# Mutating an antibody Fv against an archaeal MJ1316 domain

The target is an archaeal MJ1316 RNA cyclic group end recognition domain-containing protein.

Target sequence (residues named without a prefix): MRPVQDVLNQIKWDKKIKPEEYTIEYRDFGKLTAIPYTAIKKIEGLFIIIEKNGEETNIPLHRIKIIKQKGEIIWQRSSAD

Starting Fv (heavy chain H:, light chain L:, each numbered sequentially): VH: QVQLQESGPGLVAPSQSLSITCTVSGFSLTDYHVNWVRQPPGKGLEWLGMIRDDGETYYNSALKSRLSISKDNSKSQVFLKMNSLHTDDTARYYCARDKNDSLAYWGQGTTLTVSS VL: DIVLTQSPASLSASVGETVTITCRASGNIESDLAWYQQKQGKSPQLLVYYAFMLADGVPSRFSGSGSGTQYSLKINSLQPDDFGSYYCQHNHDSSWTFGGGTKLEIK

Backbone model:
């Protein structure tokens, strides 16, 4: 399984990829919350930084469970963890 | 500026019900979760439960049968109801808003005394 | 449910000393741990989130560390204002749990 950081960086830098086609799902107090990839302002250390309602929020990379392209899962964290 | 303020009855008899209101400002209840935490005199902090931005609730398993959390998004109010009060429920009750999966903003708390 | 065990329950130290408070989880919480300070008569205040990130306005003499099931809060060069109680807390499962607290007395 590729590290999630590598997938996120590929979407950022690969000019053949359209970031607007991608969504990130992360664990948010008992449920998965989906955000568009374009909501990510920065990938820094062990975190992504997003803007939510005018406030910057850190999400640890380990909370990211699913990445989709056009609704299809292209990366998924192992549930055996 | 994010602010939370609790208000409640102060004194309640045993076996009755508690209703405490958390009034928030500086953020919308449709965008953030709100938590309830209590602290008995001289004791530690105890999480009671939370209501998510979408209205789903989660409760401390030991208290779940007696707790109900609800909100009115348009009034910026979150409500804590607890039934069948005992003297052990005497505590300071706080509401708190999260940031970065932690309780970054706290109200001042309101004291509930359960006494006959 | 994942239980947090905090130690020590109380601690006395002099101004200028360095202290460490520990928090042990009964299961892996993947650094989903926060530290709070509560001064007498006041609401709790967030110090550390995600085990090692300092909250805004918290002095750099506070630091958090740990992973898996073992976590620590370190306070370098204690100041008189650091007197109070300290709590760890996790939100790794769909419930939130506080540790039992550590009273820090400056002496």
């Amino acid at each position: 399984m590729r590290p999630v950081q590598d997938v996120l960086n590929q979407i950022k830098w690969d000019k053949k990829i359209k970031p607007e086609e991608y969504t990130i799902e992360y664990r948010d107090f008992g449920k998965l919350t989906a955000i568009p990839y374009t909501a990510i302002k920065k990938i820094e250390g062990l975190f992504i930084i997003i803007e939510k309602n005018g406030e910057e929020t850190n999400i640890p990379l380990h909370r990211i469970k699913i990445i989709k392209q056009k609704g299809e899962i292209i990366w998924q964290r192992s549930s055996a963890d | 500026q994010v602010q939370l303020q609790e208000s409640g009855p102060g004194l309640v008899a045993p076996s009755q019900s508690l209703s405490i209101t958390c009034t928030v400002s500086g953020f919308s209840l449709t965008d953030y979760h709100v938590n309830w935490v209590r602290q008995p005199p001289g004791k530690g902090l105890e999480w009671l439960g939370m209501i998510r931005d979408d209205g789903e609730t989660y409760y401390n398993s030991a208290l779940k049968s007696r707790l109900s959390i609800s909100k009115d998004n348009s009034k910026s109010q979150v409500f804590l109801k607890m039934n069948s009060l005992h003297t052990d429920d005497t505590a300071r009750y706080y509401c708190a808003r999260d940031k970065n999966d932690s309780l970054a903003y706290w109200g001042q708390g309101t004291t509930l005394t359960v006494s006959s | 449910d994942i239980v947090l065990t905090q130690s020590p329950a109380s601690l006395s130290a002099s101004v200028g000393e360095t202290v460490t408070i520990t928090c042990r989880a009964s299961g892996n919480i993947e650094s989903d741990l926060a530290w709070y300070q509560q001064k007498q008569g006041k609401s709790p205040q967030l110090l550390v989130y995600y085990a090692f990130m300092l909250a805004d306005g918290v002095p750099s003499r506070f630091s958090g560390s740990g992973s898996g099931t073992q976590y620590s809060l370190k306070i370098n060069s204690l100041q008189p204002d650091d007197f109070g109680s300290y709590y760890c807390q996790h939100n790794h499962d769909s419930s939130w749990t506080f540790g039992g607290g550590t009273k820090l007395e400056i002496k």

The structures and binding outcomes here are all predictions, with no measurements behind them.

## 1. What does H:H33T/L:Y50M do to the starting design?

H:His33 hydrogen-bonds to Asp28 and touches Phe29, while L:Tyr50 lies against Phe47, Asn58 and Pro60 and bonds to the Asn58 backbone. Predicted binding is greatly reduced. H:Thr33 makes no lasting contact, and L:Met50 keeps the packing without the hydrogen bond. Either loss could be responsible.

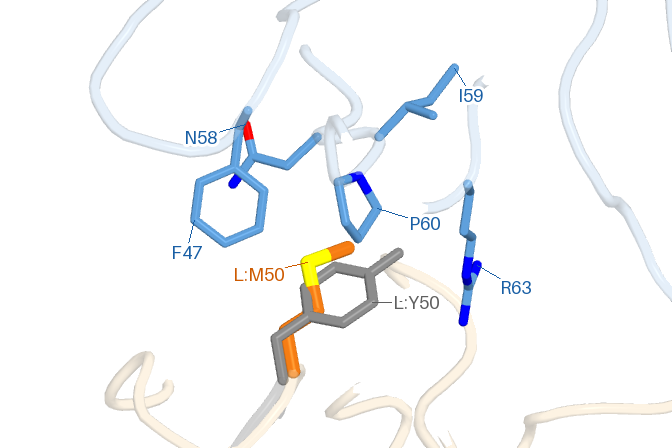
L:Y50M near Phe47, Asn58 and Pro60, with the old side chain gray, the new one orange and target residues blue. The close-ups each come from a single predicted structure, whose polar contacts are dashed; the text follows the consensus of the predictions, so the two can differ.

## 2. How does H:H33E/L:S94M fare?

H:His33 contacts Asp28 and Phe29, whereas L:Ser94 only grazes Gly30. The result is a poorer predicted binder. L:Met94 reaches Phe29, but H:Glu33 loses hold of the target, perhaps repelled by Asp28.

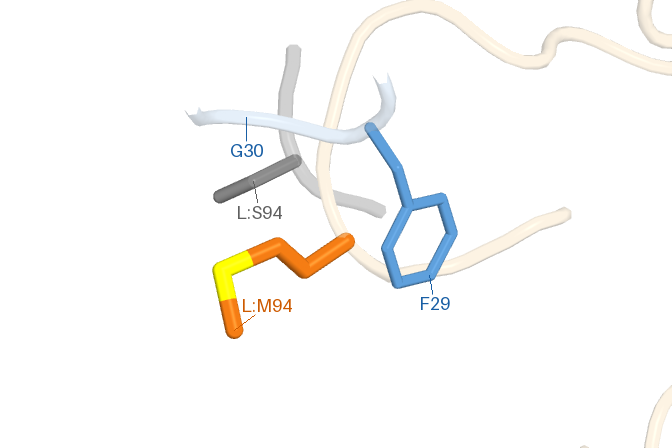
L:S94M with Phe29 and Gly30.

## 3. What follows from the aromatic swaps H:H33Y/L:W96F?

H:His33 and L:Trp96 both rest against Phe29, and the histidine also bonds to Asp28. Predicted affinity decreases. H:Tyr33 still bonds to Asp28 but leaves Phe29, which L:Phe96 meets with a smaller ring. Looser enclosure of Phe29 is a plausible cause.

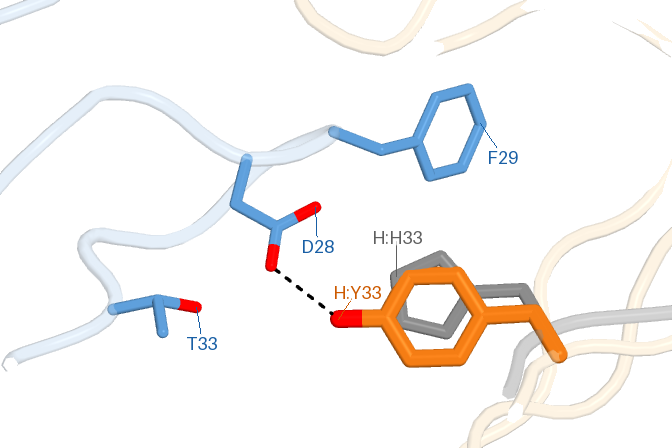
H:H33Y with Asp28, Phe29 and Thr33.

## 4. What happens with H:E56D/L:S94D?

H:Glu56 forms a salt bridge with Lys31, and L:Ser94 brushes Gly30. Predicted binding is improved, and this becomes the best design so far. H:Asp56 keeps the bridge and now nestles against Lys31. L:Asp94 pairs with Arg27, touches Phe29 and Gly30, and bonds to the Gly30 backbone. These added light-chain contacts probably help, although neither mutation is tested alone.

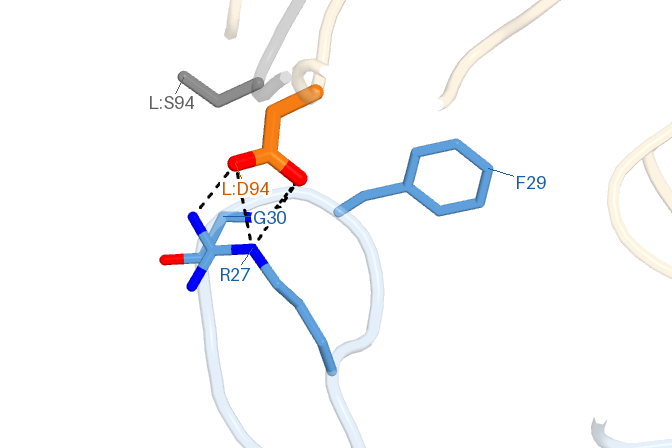
L:S94D with Arg27, Phe29 and Gly30.

## 5. How does H:R52Q/H:D56K compare?

H:Arg52 bonds to the backbone of Asp28 and Phe29 while lying against the similarly charged Lys31, the partner of H:Asp56. Predicted affinity decreases. H:Gln52 retains the Asp28 bond and Lys31 contact but loses the Phe29 bond, and H:Lys56 merely skims Gly30. H:Asp53 picks up a salt bridge to Lys31, apparently too little compensation.

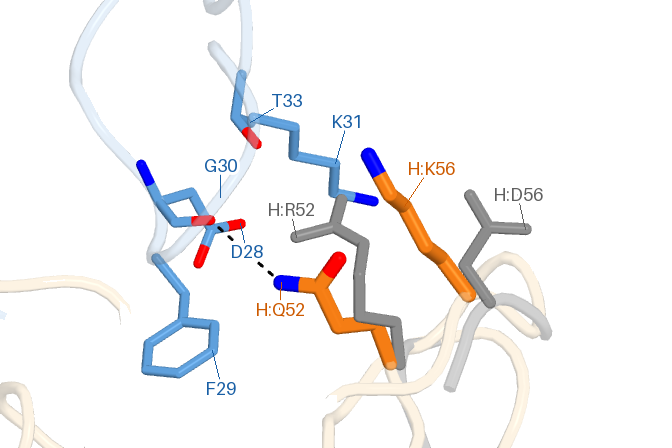
H:R52Q/H:D56K with Asp28, Phe29, Gly30 and Lys31.

## 6. What is the effect of H:Y32F/H:D101E?

H:Tyr32 touches Asn53 and hydrogen-bonds to Glu55 and the Lys52 backbone; H:Asp101 pairs with Arg63. This is a better predicted binder, so both mutations are carried forward. H:Phe32 sits against Asn53 and Glu55 without hydrogen bonds, and H:Glu101 keeps the Arg63 bridge. The backbones of H:Asp31 and L:Asn91 gain bonds to Asn53 and Arg63, respectively. The loops may settle more favorably, but other contacts disappear and the cause remains unclear.

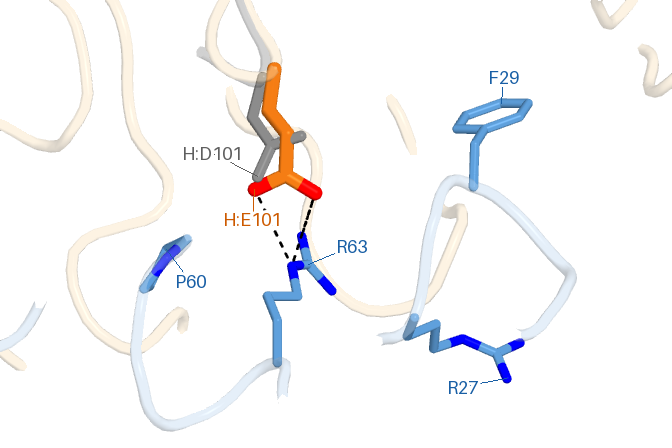
H:D101E with Arg27, Phe29, Pro60 and Arg63.

## 7. Where does H:K99R/H:E101S lead?

H:Lys99 hardly reaches Glu55 and Glu56, while H:Glu101 is salt-bridged to Arg63. Predicted binding is reduced. H:Arg99 gains contact with Glu55 and a bond to the Glu56 backbone, but H:Ser101 offers Arg63 only a hydrogen bond. Losing the charge pair likely outweighs the additions.

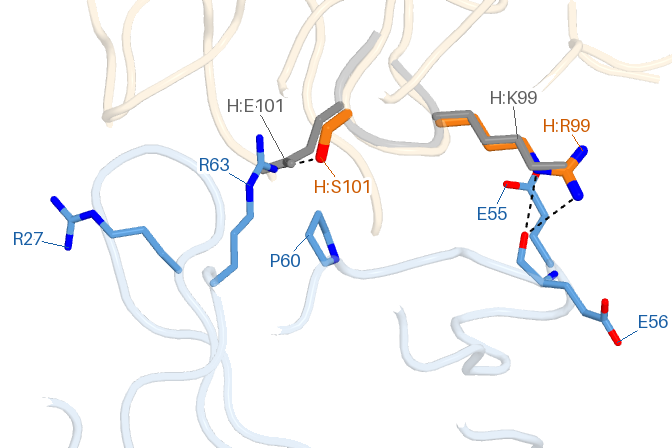
H:K99R/H:E101S with Glu55, Glu56 and Arg63.

## 8. What do the glycines of H:D54G/L:D93G change?

H:Asp54 pairs with Lys31, and L:Asp93 has marginal contact with Arg63. Predicted affinity decreases sharply. H:Gly54 has no stable contact, and L:Gly93 only brushes Phe29. The missing salt bridge is a likely contributor, though glycine may also loosen either loop.

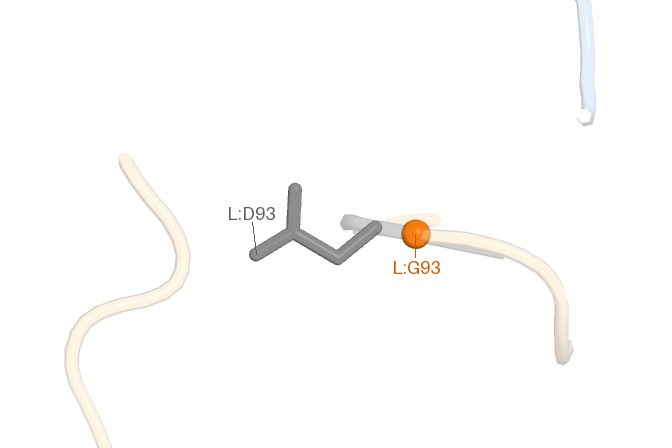
L:D93G, with no target residue near enough to draw.

## 9. How does the design respond to H:D31L/L:W96Y?

H:Asp31 touches Asn53 and bonds to it through its own backbone; L:Trp96 lies against Phe29. Predicted binding is essentially unchanged, and neither mutation is kept. H:Leu31 and L:Tyr96 preserve these contacts, presumably because a backbone bond needs no particular side chain and tyrosine still supplies an aromatic face.

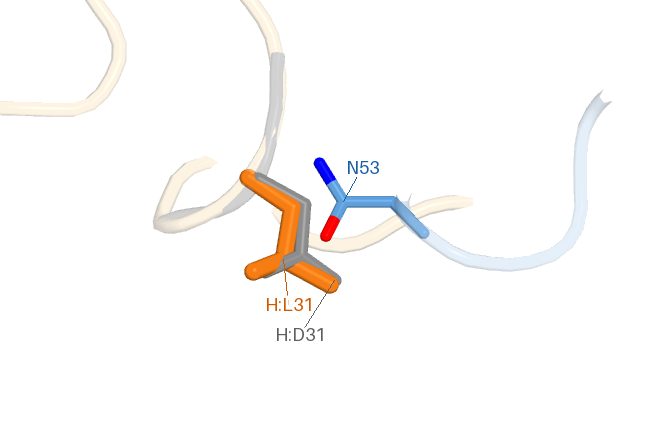
H:D31L with Asn53.

## 10. What comes of H:H33R/L:D32E?

H:His33 engages Asp28 and Phe29, while L:Asp32 bonds to His62 and pairs with Arg63. The variant is a poorer predicted binder. H:Arg33 forms a salt bridge with Asp28, and L:Glu32 keeps its partners and adds Arg27. However, H:Arg33 leaves Phe29, and L:Tyr50 loses its bond to the Asn58 backbone. Close fit may matter more here than extra charge pairs.

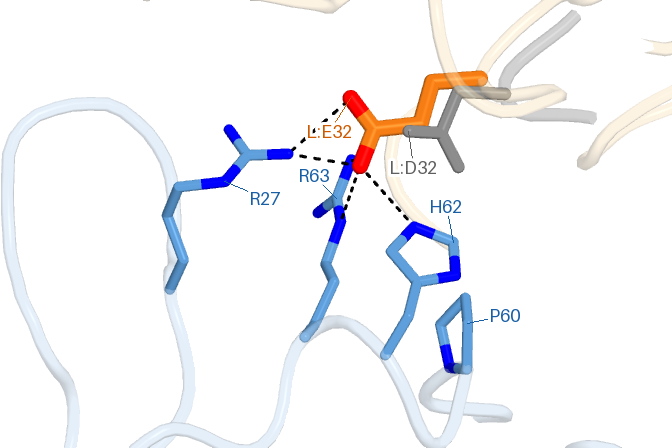
L:D32E with Arg27, His62 and Arg63.

## 11. What about H:R52V/H:D54E?

H:Arg52 holds the backbone of Asp28 and Phe29 and touches Lys31, which pairs with H:Asp54. Predicted binding is strongly reduced. H:Glu54 keeps the bridge, but H:Val52 loses contact, and the bond from H:His33 to Asp28 also goes. The likelier cause is valine, whose short, nonpolar side chain cannot bond to that backbone.

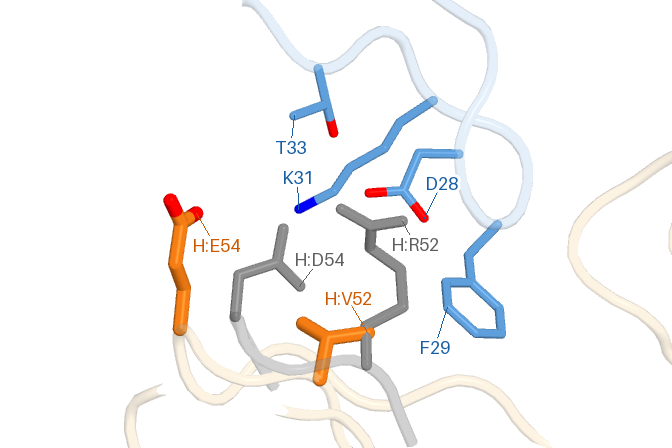
H:R52V/H:D54E with Asp28, Phe29 and Lys31.

## 12. How do the histidines of L:Y49H/L:D94H perform?

The framework residue L:Tyr49 grazes Asn58, while L:Asp94 engages Arg27, Phe29 and the Gly30 backbone. This is a much poorer predicted binder. L:His49 makes no consistent contact, and L:His94 scarcely reaches Gly30. A mostly neutral histidine cannot replace the salt bridge to Arg27, which may explain much of the drop.

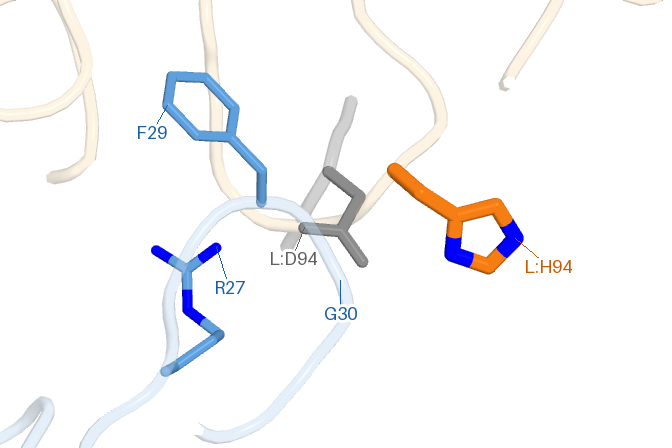
L:D94H with Arg27, Phe29 and Gly30.

## 13. What results from H:R52P/L:Y50L?

H:Arg52 bonds to the backbone at Asp28 and Phe29; L:Tyr50 does so at Asn58 while covering Phe47 and Pro60. Predicted affinity decreases steeply. H:Pro52 disengages, and L:Leu50 touches only Pro60. Neither side chain can donate a hydrogen bond, so the design probably loses an anchor on each chain.

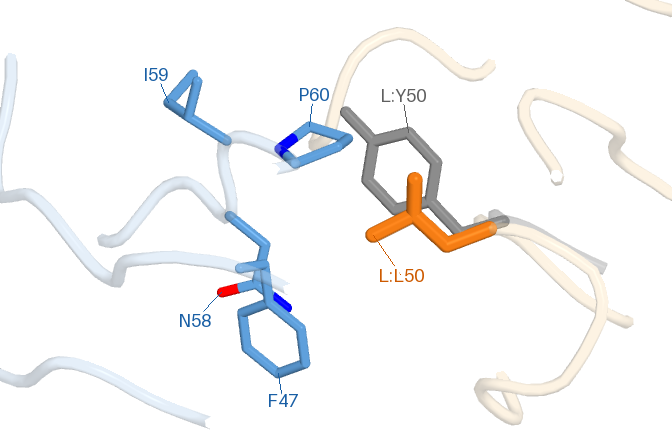
L:Y50L with Phe47, Asn58 and Pro60.

## 14. How does L:Y50G/L:D93S turn out?

L:Tyr50 spans Phe47, Asn58 and Pro60, whereas L:Asp93 just brushes Arg63. Predicted binding is reduced. L:Gly50 and L:Ser93 have only glancing contact with Phe47 and Arg27, respectively. Removing the ring is the likely cost, perhaps softened as L:Tyr49 bonds to Asn58 and L:Met53 meets Phe47.

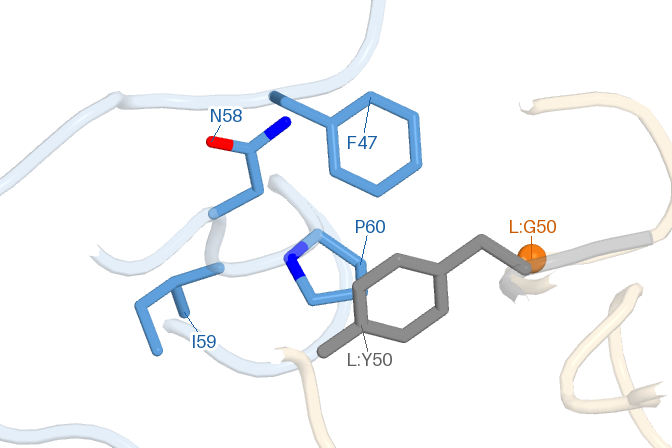
L:Y50G with Phe47, Asn58 and Pro60.

## 15. What does H:D56N/L:D94E bring?

H:Asp56 pairs with Lys31, and L:Asp94 contacts Arg27, Phe29 and Gly30. Predicted affinity decreases. L:Glu94 preserves those interactions, while neutral H:Asn56 touches Lys31 without a salt bridge. That points to the lost charge, although the longer glutamate may contribute.

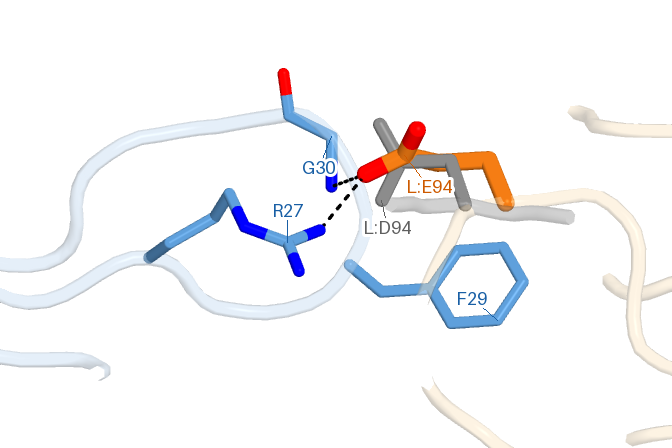
L:D94E with Arg27, Phe29 and Gly30.

## Which design comes out best?

The design from step 6, carrying H:Y32F/H:E56D/H:D101E/L:S94D, is a far better predicted binder than the start, and its interface is modelled with confidence.

Its sequence: VH: QVQLQESGPGLVAPSQSLSITCTVSGFSLTDFHVNWVRQPPGKGLEWLGMIRDDGDTYYNSALKSRLSISKDNSKSQVFLKMNSLHTDDTARYYCARDKNESLAYWGQGTTLTVSS VL: DIVLTQSPASLSASVGETVTITCRASGNIESDLAWYQQKQGKSPQLLVYYAFMLADGVPSRFSGSGSGTQYSLKINSLQPDDFGSYYCQHNHDDSWTFGGGTKLEIK

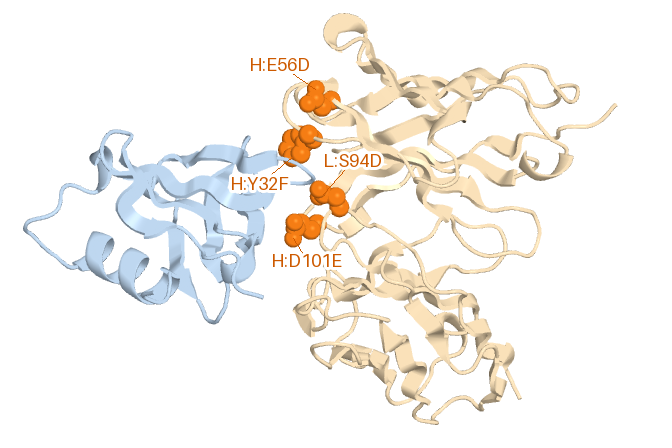
The final complex, with the target pale blue, the binder pale orange and side chains that differ from the start as orange spheres.

## What does this target want from a binder?

Because the mutations come in pairs, preferences at single positions are inferences. The predictions favor acidic side chains facing the target's basic ones: H:Asp54 and H:Asp56 at Lys31, L:Asp94 at Arg27, and H:Glu101 and L:Asp32 at Arg63.

They also favor residues that combine packing with hydrogen bonding: H:His33 at Asp28 and Phe29, H:Arg52 along the backbone of those residues, and L:Tyr50 across Phe47, Asn58 and Pro60. A large aromatic at L:96, tryptophan or apparently tyrosine, suits Phe29. H:31 tolerates leucine, and H:32 can do without its hydroxyl.

The predictions argue against neutralizing or reversing the salt-bridging acids, and against replacing H:His33, H:Arg52 or L:Tyr50, even when the replacement offers a new salt bridge or removes an apparent charge repulsion.